# Fitting a helical minibinder to a Paraburkholderia BON domain-containing protein

The chemical problem at this site on a BON domain-containing protein from Paraburkholderia is that greasy and polar groups sit side by side. Tryptophan, proline, valine and methionine offer surface to bury, but among them lie charged side chains, threonine hydroxyls and backbone groups that give up water when a binder covers them.

Target sequence: MASAAASAAVAPPLERKNWFNDPFFALSHTLPGCPLPLGPLMTRAQMEDDAHYRVERGTTCWLAHKCTKPNSYMYDQPIAEAIRAHFADSRQFDGTSLWITVQRRFVYAEGCAPASFDRQALRQQLEAIPDVEQVFIRVGTGVSAPAPYKTLAAPDRPTGADDAQ

Starting binder, a 71-residue minibinder: MAKKFTKKQRVILAALLDVAEKGGLKELRKQAEEAYEKSPSLLKSIVKNLKKKDPKDYKEFEKFVKEYEKL

Backbone model:
């Protein structure tokens, strides 16, 4: 087993990249010890599999003149901008570390927060953002338990009961 | 507010975006999105440049065009 030199505890043998440039950003990162989500990072093999799936999404709707954007992923940057704008001056994330990923109109909120953090309010706010199709909340309470989301250190971790999606 | 695209231009735009996504081609995606936002007239130069600079990706683009023309 090769050991990483002491840089950031990241030592994947396989290259992982954000191949599709899916939006990934922090709403907050003020809670120490909260692991960074894997987010949109994937191996080349995963990218090739997901690319096949992406070809199937939204294109038929565009070709049939039923959609305004050529595929579901072109909605993602405007969704991300709307999320950033909605929360720009919010203090609701004080004491949390939370990241947003947007993929094909799905919004993933992943991170760590105290037990008092209102996860349902966050879900409702994200669901109200235009063009969002589905919201996934994977936010652990504190930092002592395994994260309820995939990380670089645990890229195959089950995401718990949050839809398994 | 969608720009007017002919049936052929819709196929071309869809194929460019799918090639860009499959290959992680960030500049091609940006160019295709610009054609969507500004004008379908930009599509011809994008395709010409793709063919000139990256024949492998151009071949994949042609594969998608043929697939989408059947729809």
């Amino acid at each position: 087993m090769a050991s990483a030199a002491a840089s950031a505890a990241v030592a994947p043998p396989l290259e992982r990249k954000n191949w599709f440039n899916d939006p990934f950003f922090a709403l907050s990162h003020t809670l120490p010890g909260c692991p960074l989500p894997l987010g949109p990072l994937m191996t080349r093999a995963q990218m090739e599999d997901d690319a096949h799936y992406r070809v199937e999404r939204g294109t038929t709707c565009w070709l049939a003149h039923k959609c305004t954007k050529p595929n579901s992923y072109m909605y993602d940057q405007p969704i991300a901008e709307a999320i950033r704008a909605h929360f720009a001056d919010s203090r609701q994330f004080d004491g949390t570390s939370l990241w947003i990923t947007v993929q094909r109109r799905f919004v993933y909120a992943e991170g760590c927060a105290p037990a008092s953090f209102d996860r349902q309010a966050l879900r409702q706010q994200l669901e109200a953002i235009p063009d969002v199709e589905q919201v996934f909340i994977r936010v652990g309470t504190g930092v002592s338990a395994p994260a309820p989301y995939k990380t670089l250190a645990a890229p195959d971790r089950p995401t718990g009961a949050d839809d398994a999606q | 507010m969608a720009k007017k695209f002919t049936k052929k231009q819709r196929v071309i735009l869809a194929a460019l975006l799918d090639v860009a996504e499959k290959g992680g081609l960030k500049e091609l995606r940006k160019q295709a999105e610009e054609a969507y936002e500004k004008s379908p007239s930009l599509l011809k130069s994008i395709v010409k440049n793709l063919k000139k600079k990256d024949p492998k990706d151009y071949k994949e683009f042609e594969k998608f065009v043929k697939e989408y023309e059947k729809l």

All structures and binding effects here were computed, and none was measured in a laboratory.

At the start, the binder's Phe5, Arg10, Leu13 and Tyr36 gathered around the target's Trp62. Its first helix ran on past the target's Pro70 and Val55, while its fourth helix reached Thr59 and Leu63. Each candidate was made from the best design so far, called the template, and compared with it.

## 1. D18N

D18N was predicted to strengthen binding greatly. The binder's Asp18 had only rested against the target's Val55. Asn18 kept that contact, met Glu56, and hydrogen-bonded to both the Glu56 backbone and Thr59. Elsewhere, the binder's Lys22 reached Val55 and its Tyr68 reached Glu56, although its Glu67 now lay near that like charge.

The amide probably helped because it can donate hydrogen bonds, which a carboxylate cannot, and brings no negative charge toward Glu56. This candidate became the template.

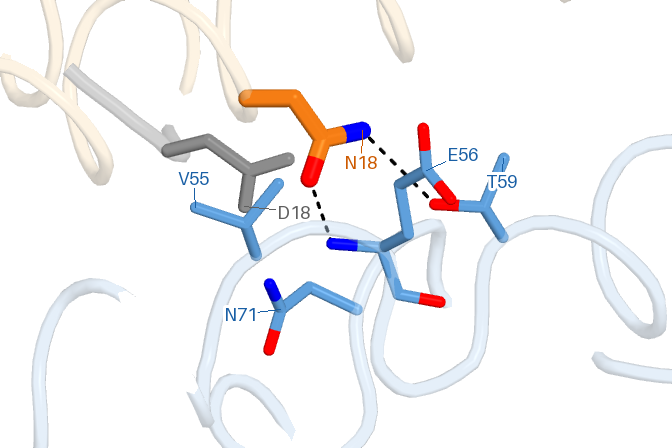
D18N near the target's Val55, Glu56, Thr59 and Asn71; in the close-ups, the old side chain is gray, the new one orange and target residues blue. Throughout, dashed lines are the polar contacts of just the one model drawn; the description keeps to bonds found in a majority of the models.

## 2. R29F and E67L

With R29F and E67L together, the binder was predicted to bind far worse. The binder's Arg29 had only grazed the target's Phe20, and its Glu67 had sat unfavorably near Glu56. The candidate could not be placed reliably on the target. Those old contacts do not explain so large a loss, and neither mutation can be blamed individually. Both were dropped.

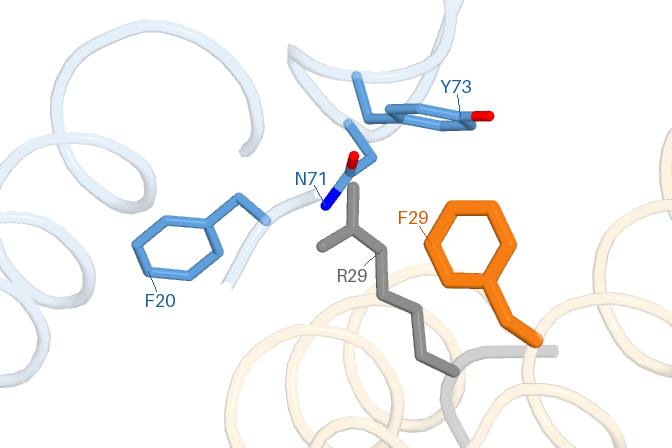
R29F with the target's Phe20, Asn71 and Tyr73.

## 3. R10F

R10F was predicted to be severely damaging and was discarded. The binder's Arg10 had lain against the target's Trp62 and His65, hydrogen-bonding to Trp62 through its own backbone and also engaging the Trp62 backbone. No trustworthy binding arrangement emerged with phenylalanine. A rigid ring without a polar tip is probably a poor substitute for a flexible chain that can reach a backbone group.

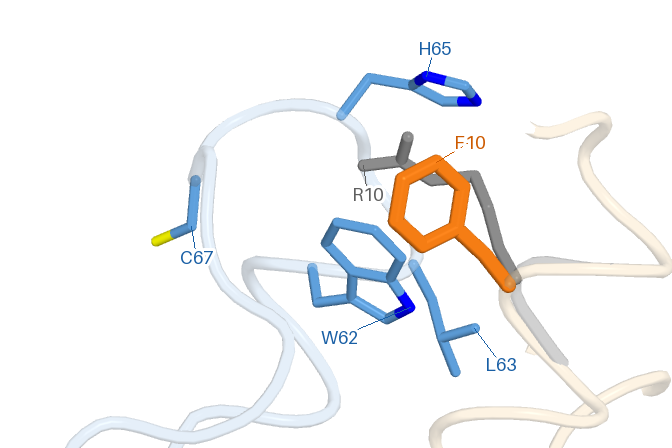
R10F laid onto the template's pose, beside the target's Trp62, Leu63, His65 and Cys67.

## 4. N18Q

By the model, N18Q made the binder much less likely to bind, so Asn18 stayed. Glutamine offers the same amide that had bonded to the target's Thr59 and Glu56 backbone, yet the position of the binder became uncertain. The extra methylene may have carried the amide past its partners, which suggests that reach matters here as well as chemistry.

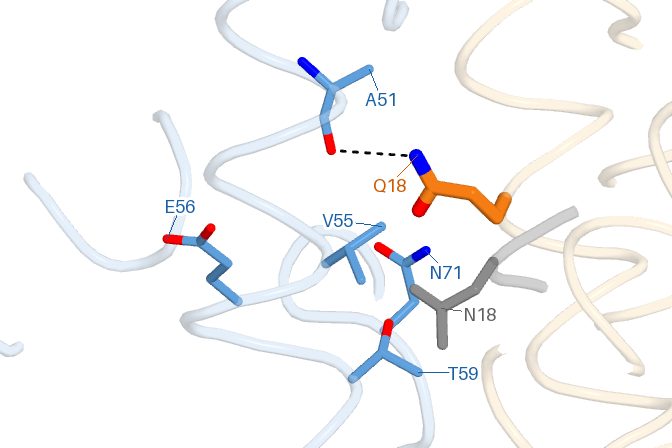
N18Q among the target's Ala51, Val55, Glu56, Thr59 and Asn71.

## 5. N18H and K22P

The pair N18H and K22P was predicted to weaken binding sharply and was not kept. The binder's Asn18 had supplied hydrogen bonds, and its Lys22 had touched the target's Val55. The new complex was too uncertain to interpret. Histidine could have been too bulky for the asparagine's place, or proline could have disturbed the first helix, but this candidate cannot separate those explanations.

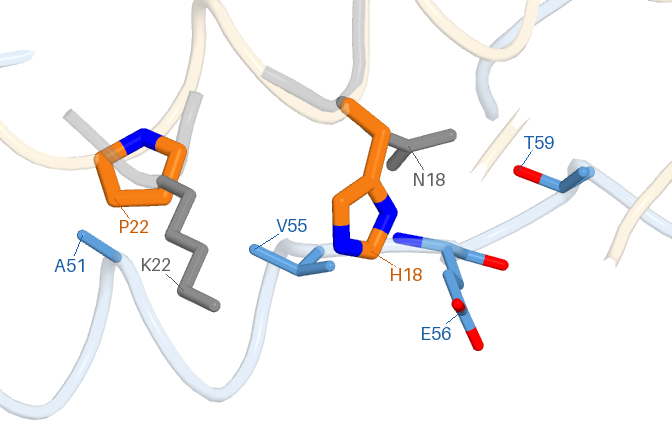
N18H and K22P laid onto the template's pose, with the target's Ala51, Val55, Glu56 and Thr59.

## 6. L17A

The L17A candidate was predicted to bind much worse and was set aside. The binder's Leu17 had covered the target's Pro70 and Met74, and with alanine no dependable docking remained. A methyl group probably could not span the distance to that nonpolar patch.

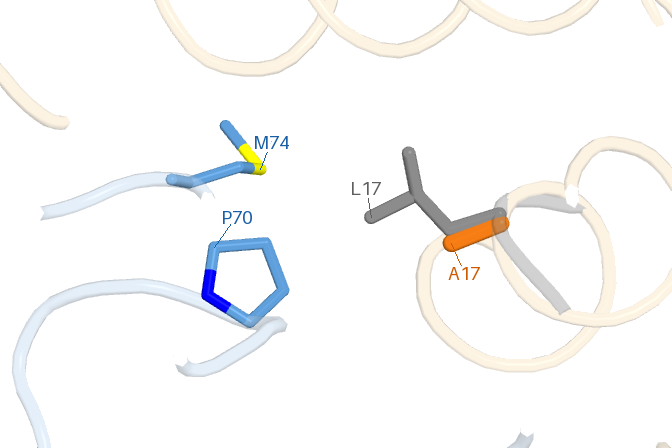
L17A laid onto the template's pose, opposite the target's Pro70 and Met74.

## 7. N18I

N18I was predicted to be highly damaging, leaving the template unchanged. The model found no convincing placement for this binder. Isoleucine might seem a reasonable neighbor for the target's Val55, but its branched hydrocarbon cannot replace the bonds from the binder's Asn18 to Thr59 and the Glu56 backbone. Covering those polar groups without pairing them was probably costly.

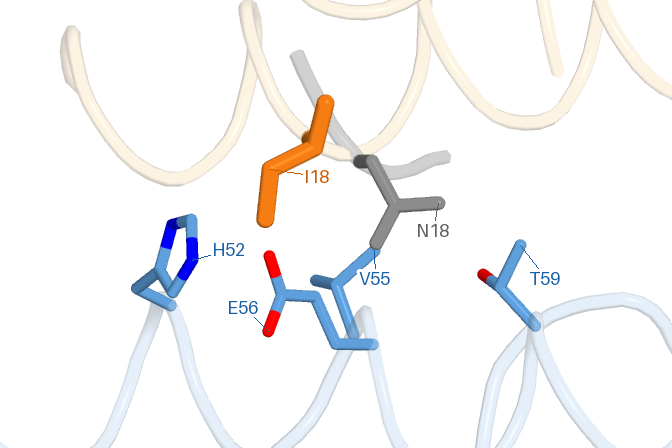
N18I beside the target's His52, Val55, Glu56 and Thr59.

## 8. F5M

F5M was predicted to weaken binding and was not carried forward. Like Phe5 before it, Met5 in the binder's opening loop touched the target's Trp62. The binder's Asn18 even gained a hydrogen bond to the target's Asn71. The contacts alone do not explain the decline, though a flat ring plausibly suits tryptophan better than a flexible thioether chain does.

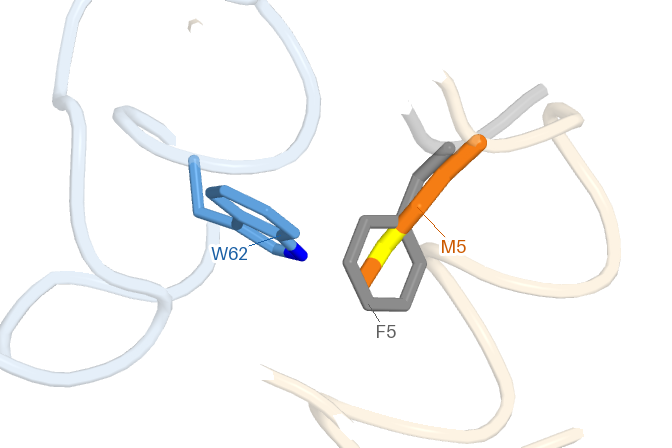
F5M next to the target's Trp62.

## 9. R10Y and L13I

Combining R10Y with L13I left the binder far less likely to bind, by the model, and both were rejected. The binder's Arg10 had engaged the target's Trp62 and His65, while its Leu13 had bridged Trp62 and Pro70. No reliable complex was obtained. Both mutations reshaped the surface facing Trp62, so this candidate alone could not assign the loss to either.

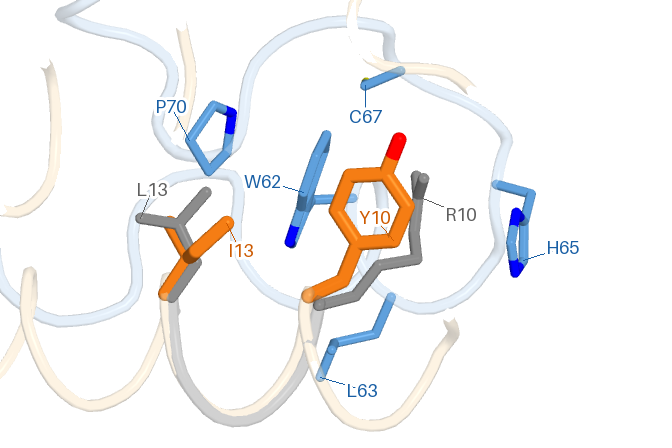
R10Y and L13I laid onto the template's pose, with the target's Trp62, Leu63, His65, Cys67 and Pro70.

## 10. R10Y

On its own, R10Y was predicted to bind far worse, and Arg10 stayed. Again the binder had no well-defined placement. Tyrosine's hydroxyl can hydrogen-bond, but on a rigid ring it probably could not reach the target's Trp62 backbone as arginine had. This mutation was enough to account for the previous result, leaving the effect of L13I unknown.

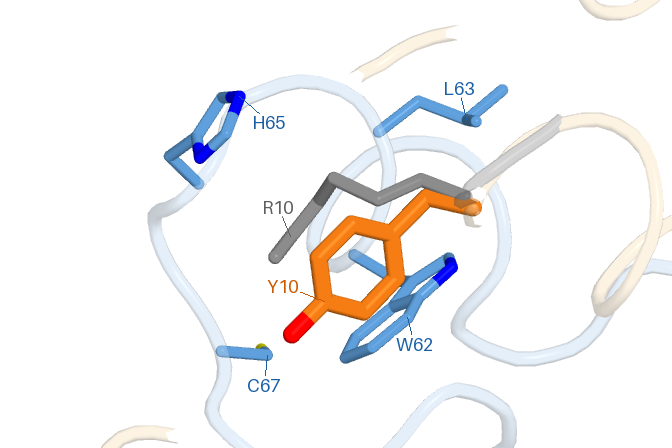
R10Y laid onto the template's pose, near the target's Trp62, Leu63, His65 and Cys67.

## 11. L71E

L71E was predicted to be tolerated, with essentially no change in binding. The binder's terminal Leu71 had touched the target's Leu63, whereas Glu71 only brushed the target's Arg44. However, the whole binder adopted a different pose, so this was weak evidence that the leucine contact was dispensable in the original one. The template kept Leu71.

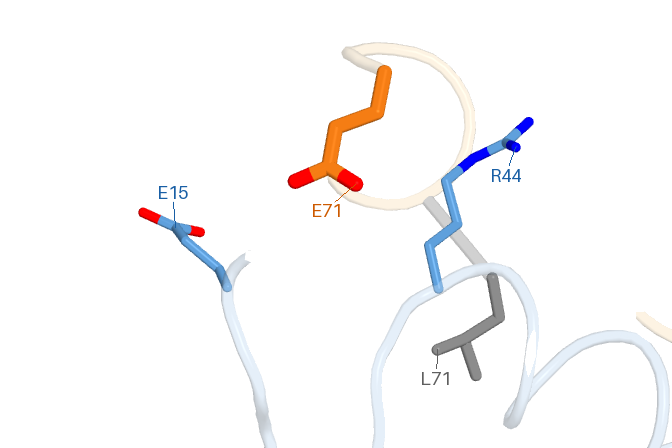
L71E with the old binder laid onto the new pose, showing the target's Glu15 and Arg44.

## 12. G24L

G24L was predicted to be advantageous. Gly24, in the loop after the binder's first helix, had made no lasting contact with the target. Leu24 reached the target's Phe20 and Met47. The gain probably came from burying nonpolar surface that glycine, with no side chain, had left uncovered. This candidate became the template, carrying both D18N and G24L.

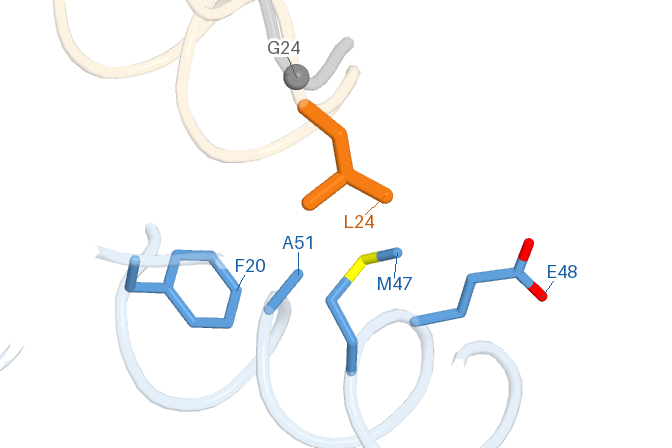
G24L beside the target's Phe20, Met47, Glu48 and Ala51.

## 13. L13F

The L13F mutation was predicted to weaken binding drastically and was discarded. The binder's Leu13 had fitted against the target's Trp62 and Pro70, but with phenylalanine the model could not settle on a credible complex. Since both side chains are hydrophobic, the likelier problem was size or shape: the ring may not have fitted the same space.

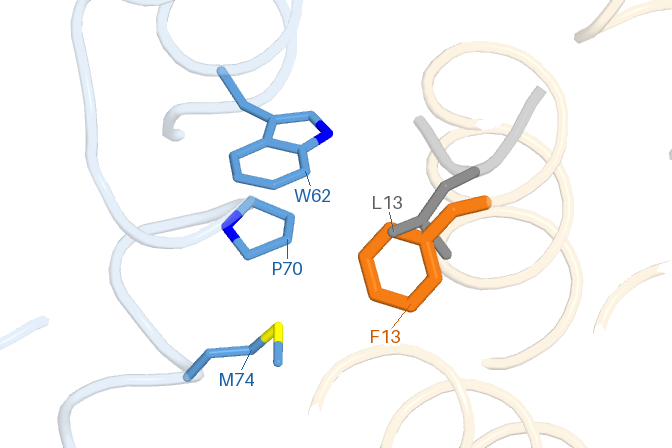
L13F with the target's Trp62, Pro70 and Met74.

## 14. Y68S

With Y68S, the binder was predicted to bind worse. Tyr68 on its fourth helix had hydrogen-bonded to the target's Glu56 and lain across Glu56, Thr59 and Leu63. Ser68 lost the bond and only skimmed Thr59 and Leu63, presumably because its hydroxyl sat on too short a side chain.

Other changes did not compensate. The binder's Leu17 met the target's Asn71, its Leu24 met Trp19, its Glu21 formed a salt bridge with Arg54, and its Glu67 was no longer close to Glu56. Tyr68 was retained.

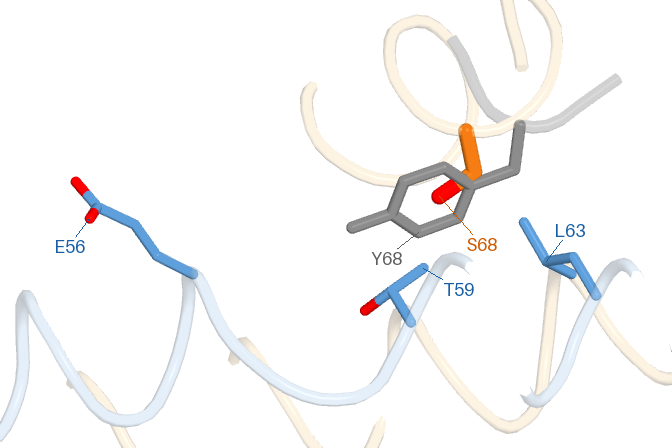
Y68S opposite the target's Glu56, Thr59 and Leu63.

## 15. F5L

F5L made the binder less likely to bind, by the model, and Phe5 stayed. Leucine still touched the target's Trp62, as methionine had. That both replacements kept the contact yet fared worse suggests that the broad aromatic face mattered, beyond simple hydrophobicity.

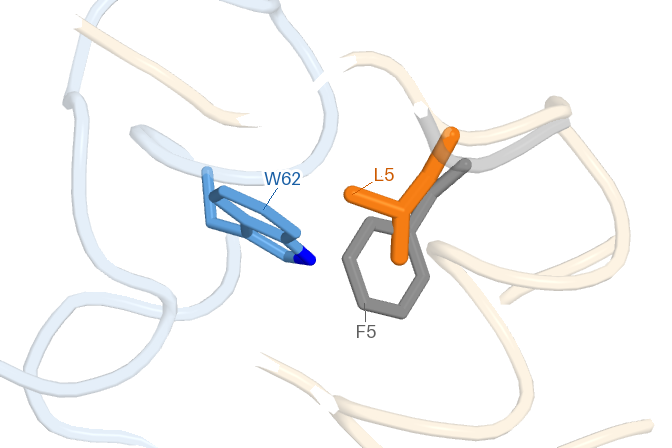
F5L against the target's Trp62.

## 16. E21L and E67K

Together, E21L and E67K were predicted to strengthen binding. The binder's Glu21 had paired with the target's Arg54 in the starting design, but in this template it only rested against Tyr73. Leu21 instead lay against the target's Arg54 and Val55. On the binder's fourth helix, Lys67 replaced a like-charge encounter with a salt bridge to the target's Glu56.

Added nonpolar contact and better charge pairing are both plausible causes, and neither mutation was tested alone. Both entered the template.

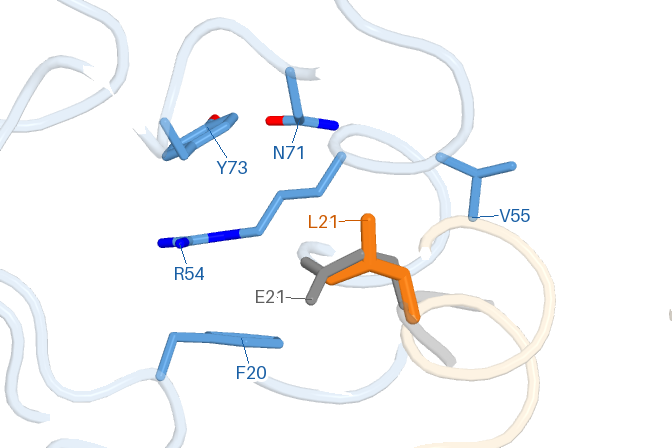
E21L among the target's Phe20, Arg54, Val55, Asn71 and Tyr73.

## 17. R10Q

R10Q was predicted to be tolerated, leaving binding about the same. The binder's Gln10 preserved arginine's hydrogen bonds with the target's Trp62, still lay against that residue, and hydrogen-bonded to His65. Positive charge therefore seemed unnecessary. What arginine and glutamine share, and the aromatic replacements lacked, is a flexible chain ending in a hydrogen-bond donor. With no clear gain, the template kept Arg10.

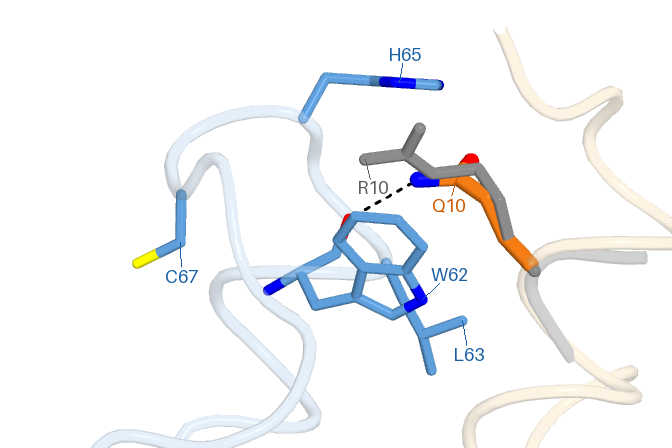
R10Q beside the target's Trp62, Leu63, His65 and Cys67.

## 18. L13N

L13N was predicted to be very damaging and was not adopted. The model gave no reliable arrangement once the binder's Leu13 was gone from the target's Trp62 and Pro70. Asparagine is roughly leucine's shape, but burying its amide against those rings was probably unfavorable. Taken with L13F, this suggested that the position needs both a nonpolar surface and the appropriate size.

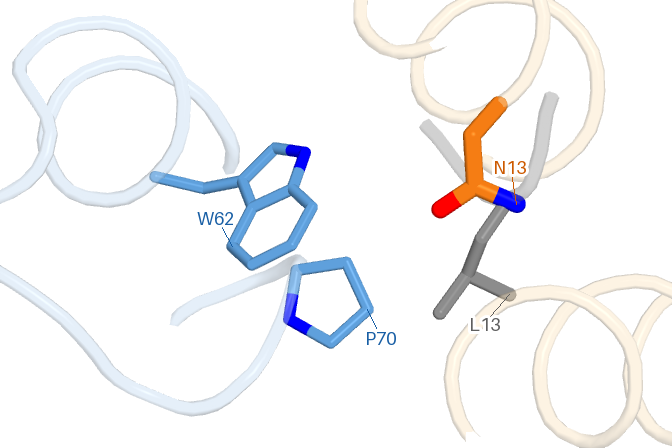
L13N facing the target's Trp62 and Pro70.

## 19. L17W

The L17W candidate was predicted to bind far worse and was rejected. In this template the binder's Leu17 had touched the target's Pro70. Trp17 lost that contact and met the target's Asn71 and Met74, while the binder's Leu21 gained Phe20 and its Lys22 gained Val55. The bulky indole may have disturbed the seating of the helix despite those additions. Alanine had also given up leucine's fit, pointing to a preference for intermediate size.

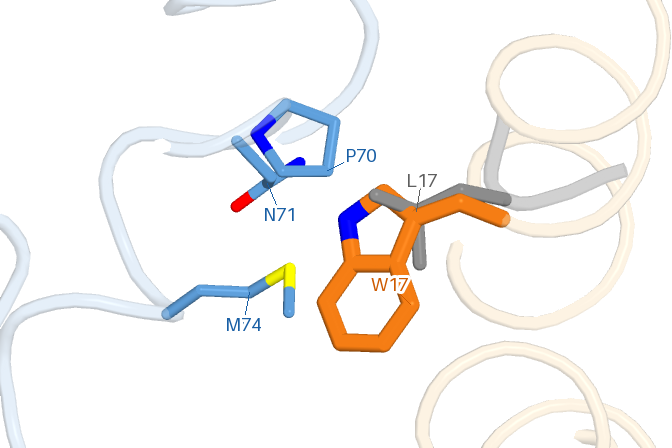
L17W with the target's Pro70, Asn71 and Met74.

## What the predictions favor at this site

The best design overall was candidate 16, carrying D18N, E21L, G24L and E67K. It was predicted to bind far better than the starting binder, and its interface was modelled with confidence.

Final sequence: MAKKFTKKQRVILAALLNVALKGLLKELRKQAEEAYEKSPSLLKSIVKNLKKKDPKDYKEFEKFVKKYEKL

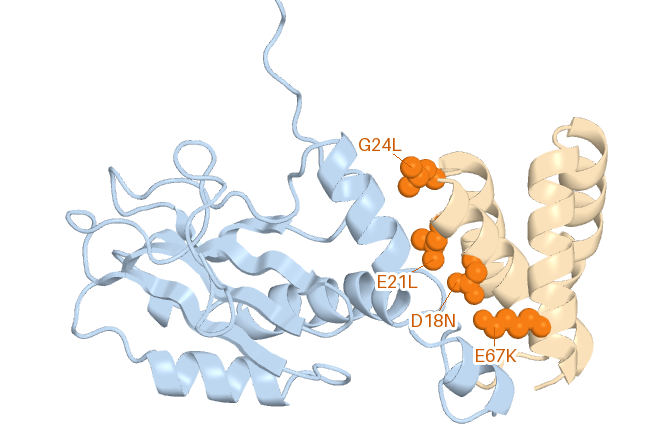
The whole final complex, with the target pale blue, the binder pale orange and the side chains that differ from the start as orange spheres.

Around the target's Trp62 and Pro70, the predictions favored a closely fitted set of binder side chains: an aromatic ring at position 5, a flexible hydrogen-bond donor such as arginine or glutamine at 10, and leucine at 13 and 17. The binder's Tyr36 also spanned this region and bonded to the target's Thr68 backbone, but it was never mutated.

Around the target's Val55, Glu56 and Thr59, they favored the short, neutral amide of asparagine at binder position 18 and the long reach of tyrosine at 68. Leucine at 21 and lysine at 67 were favored as a pair, the first covering the target's Arg54 and Val55 and the second pairing with Glu56. Leucine at binder position 24 extended the interface to the target's Met47, the contact it retained in the final design.

The predictions argued against aromatic rings at binder position 10, a bulkier or polar residue at 13, and a much smaller or larger one at 17. They also disfavored an acidic, longer or purely nonpolar side chain at 18, an aliphatic replacement at 5, and shortening Tyr68 to serine.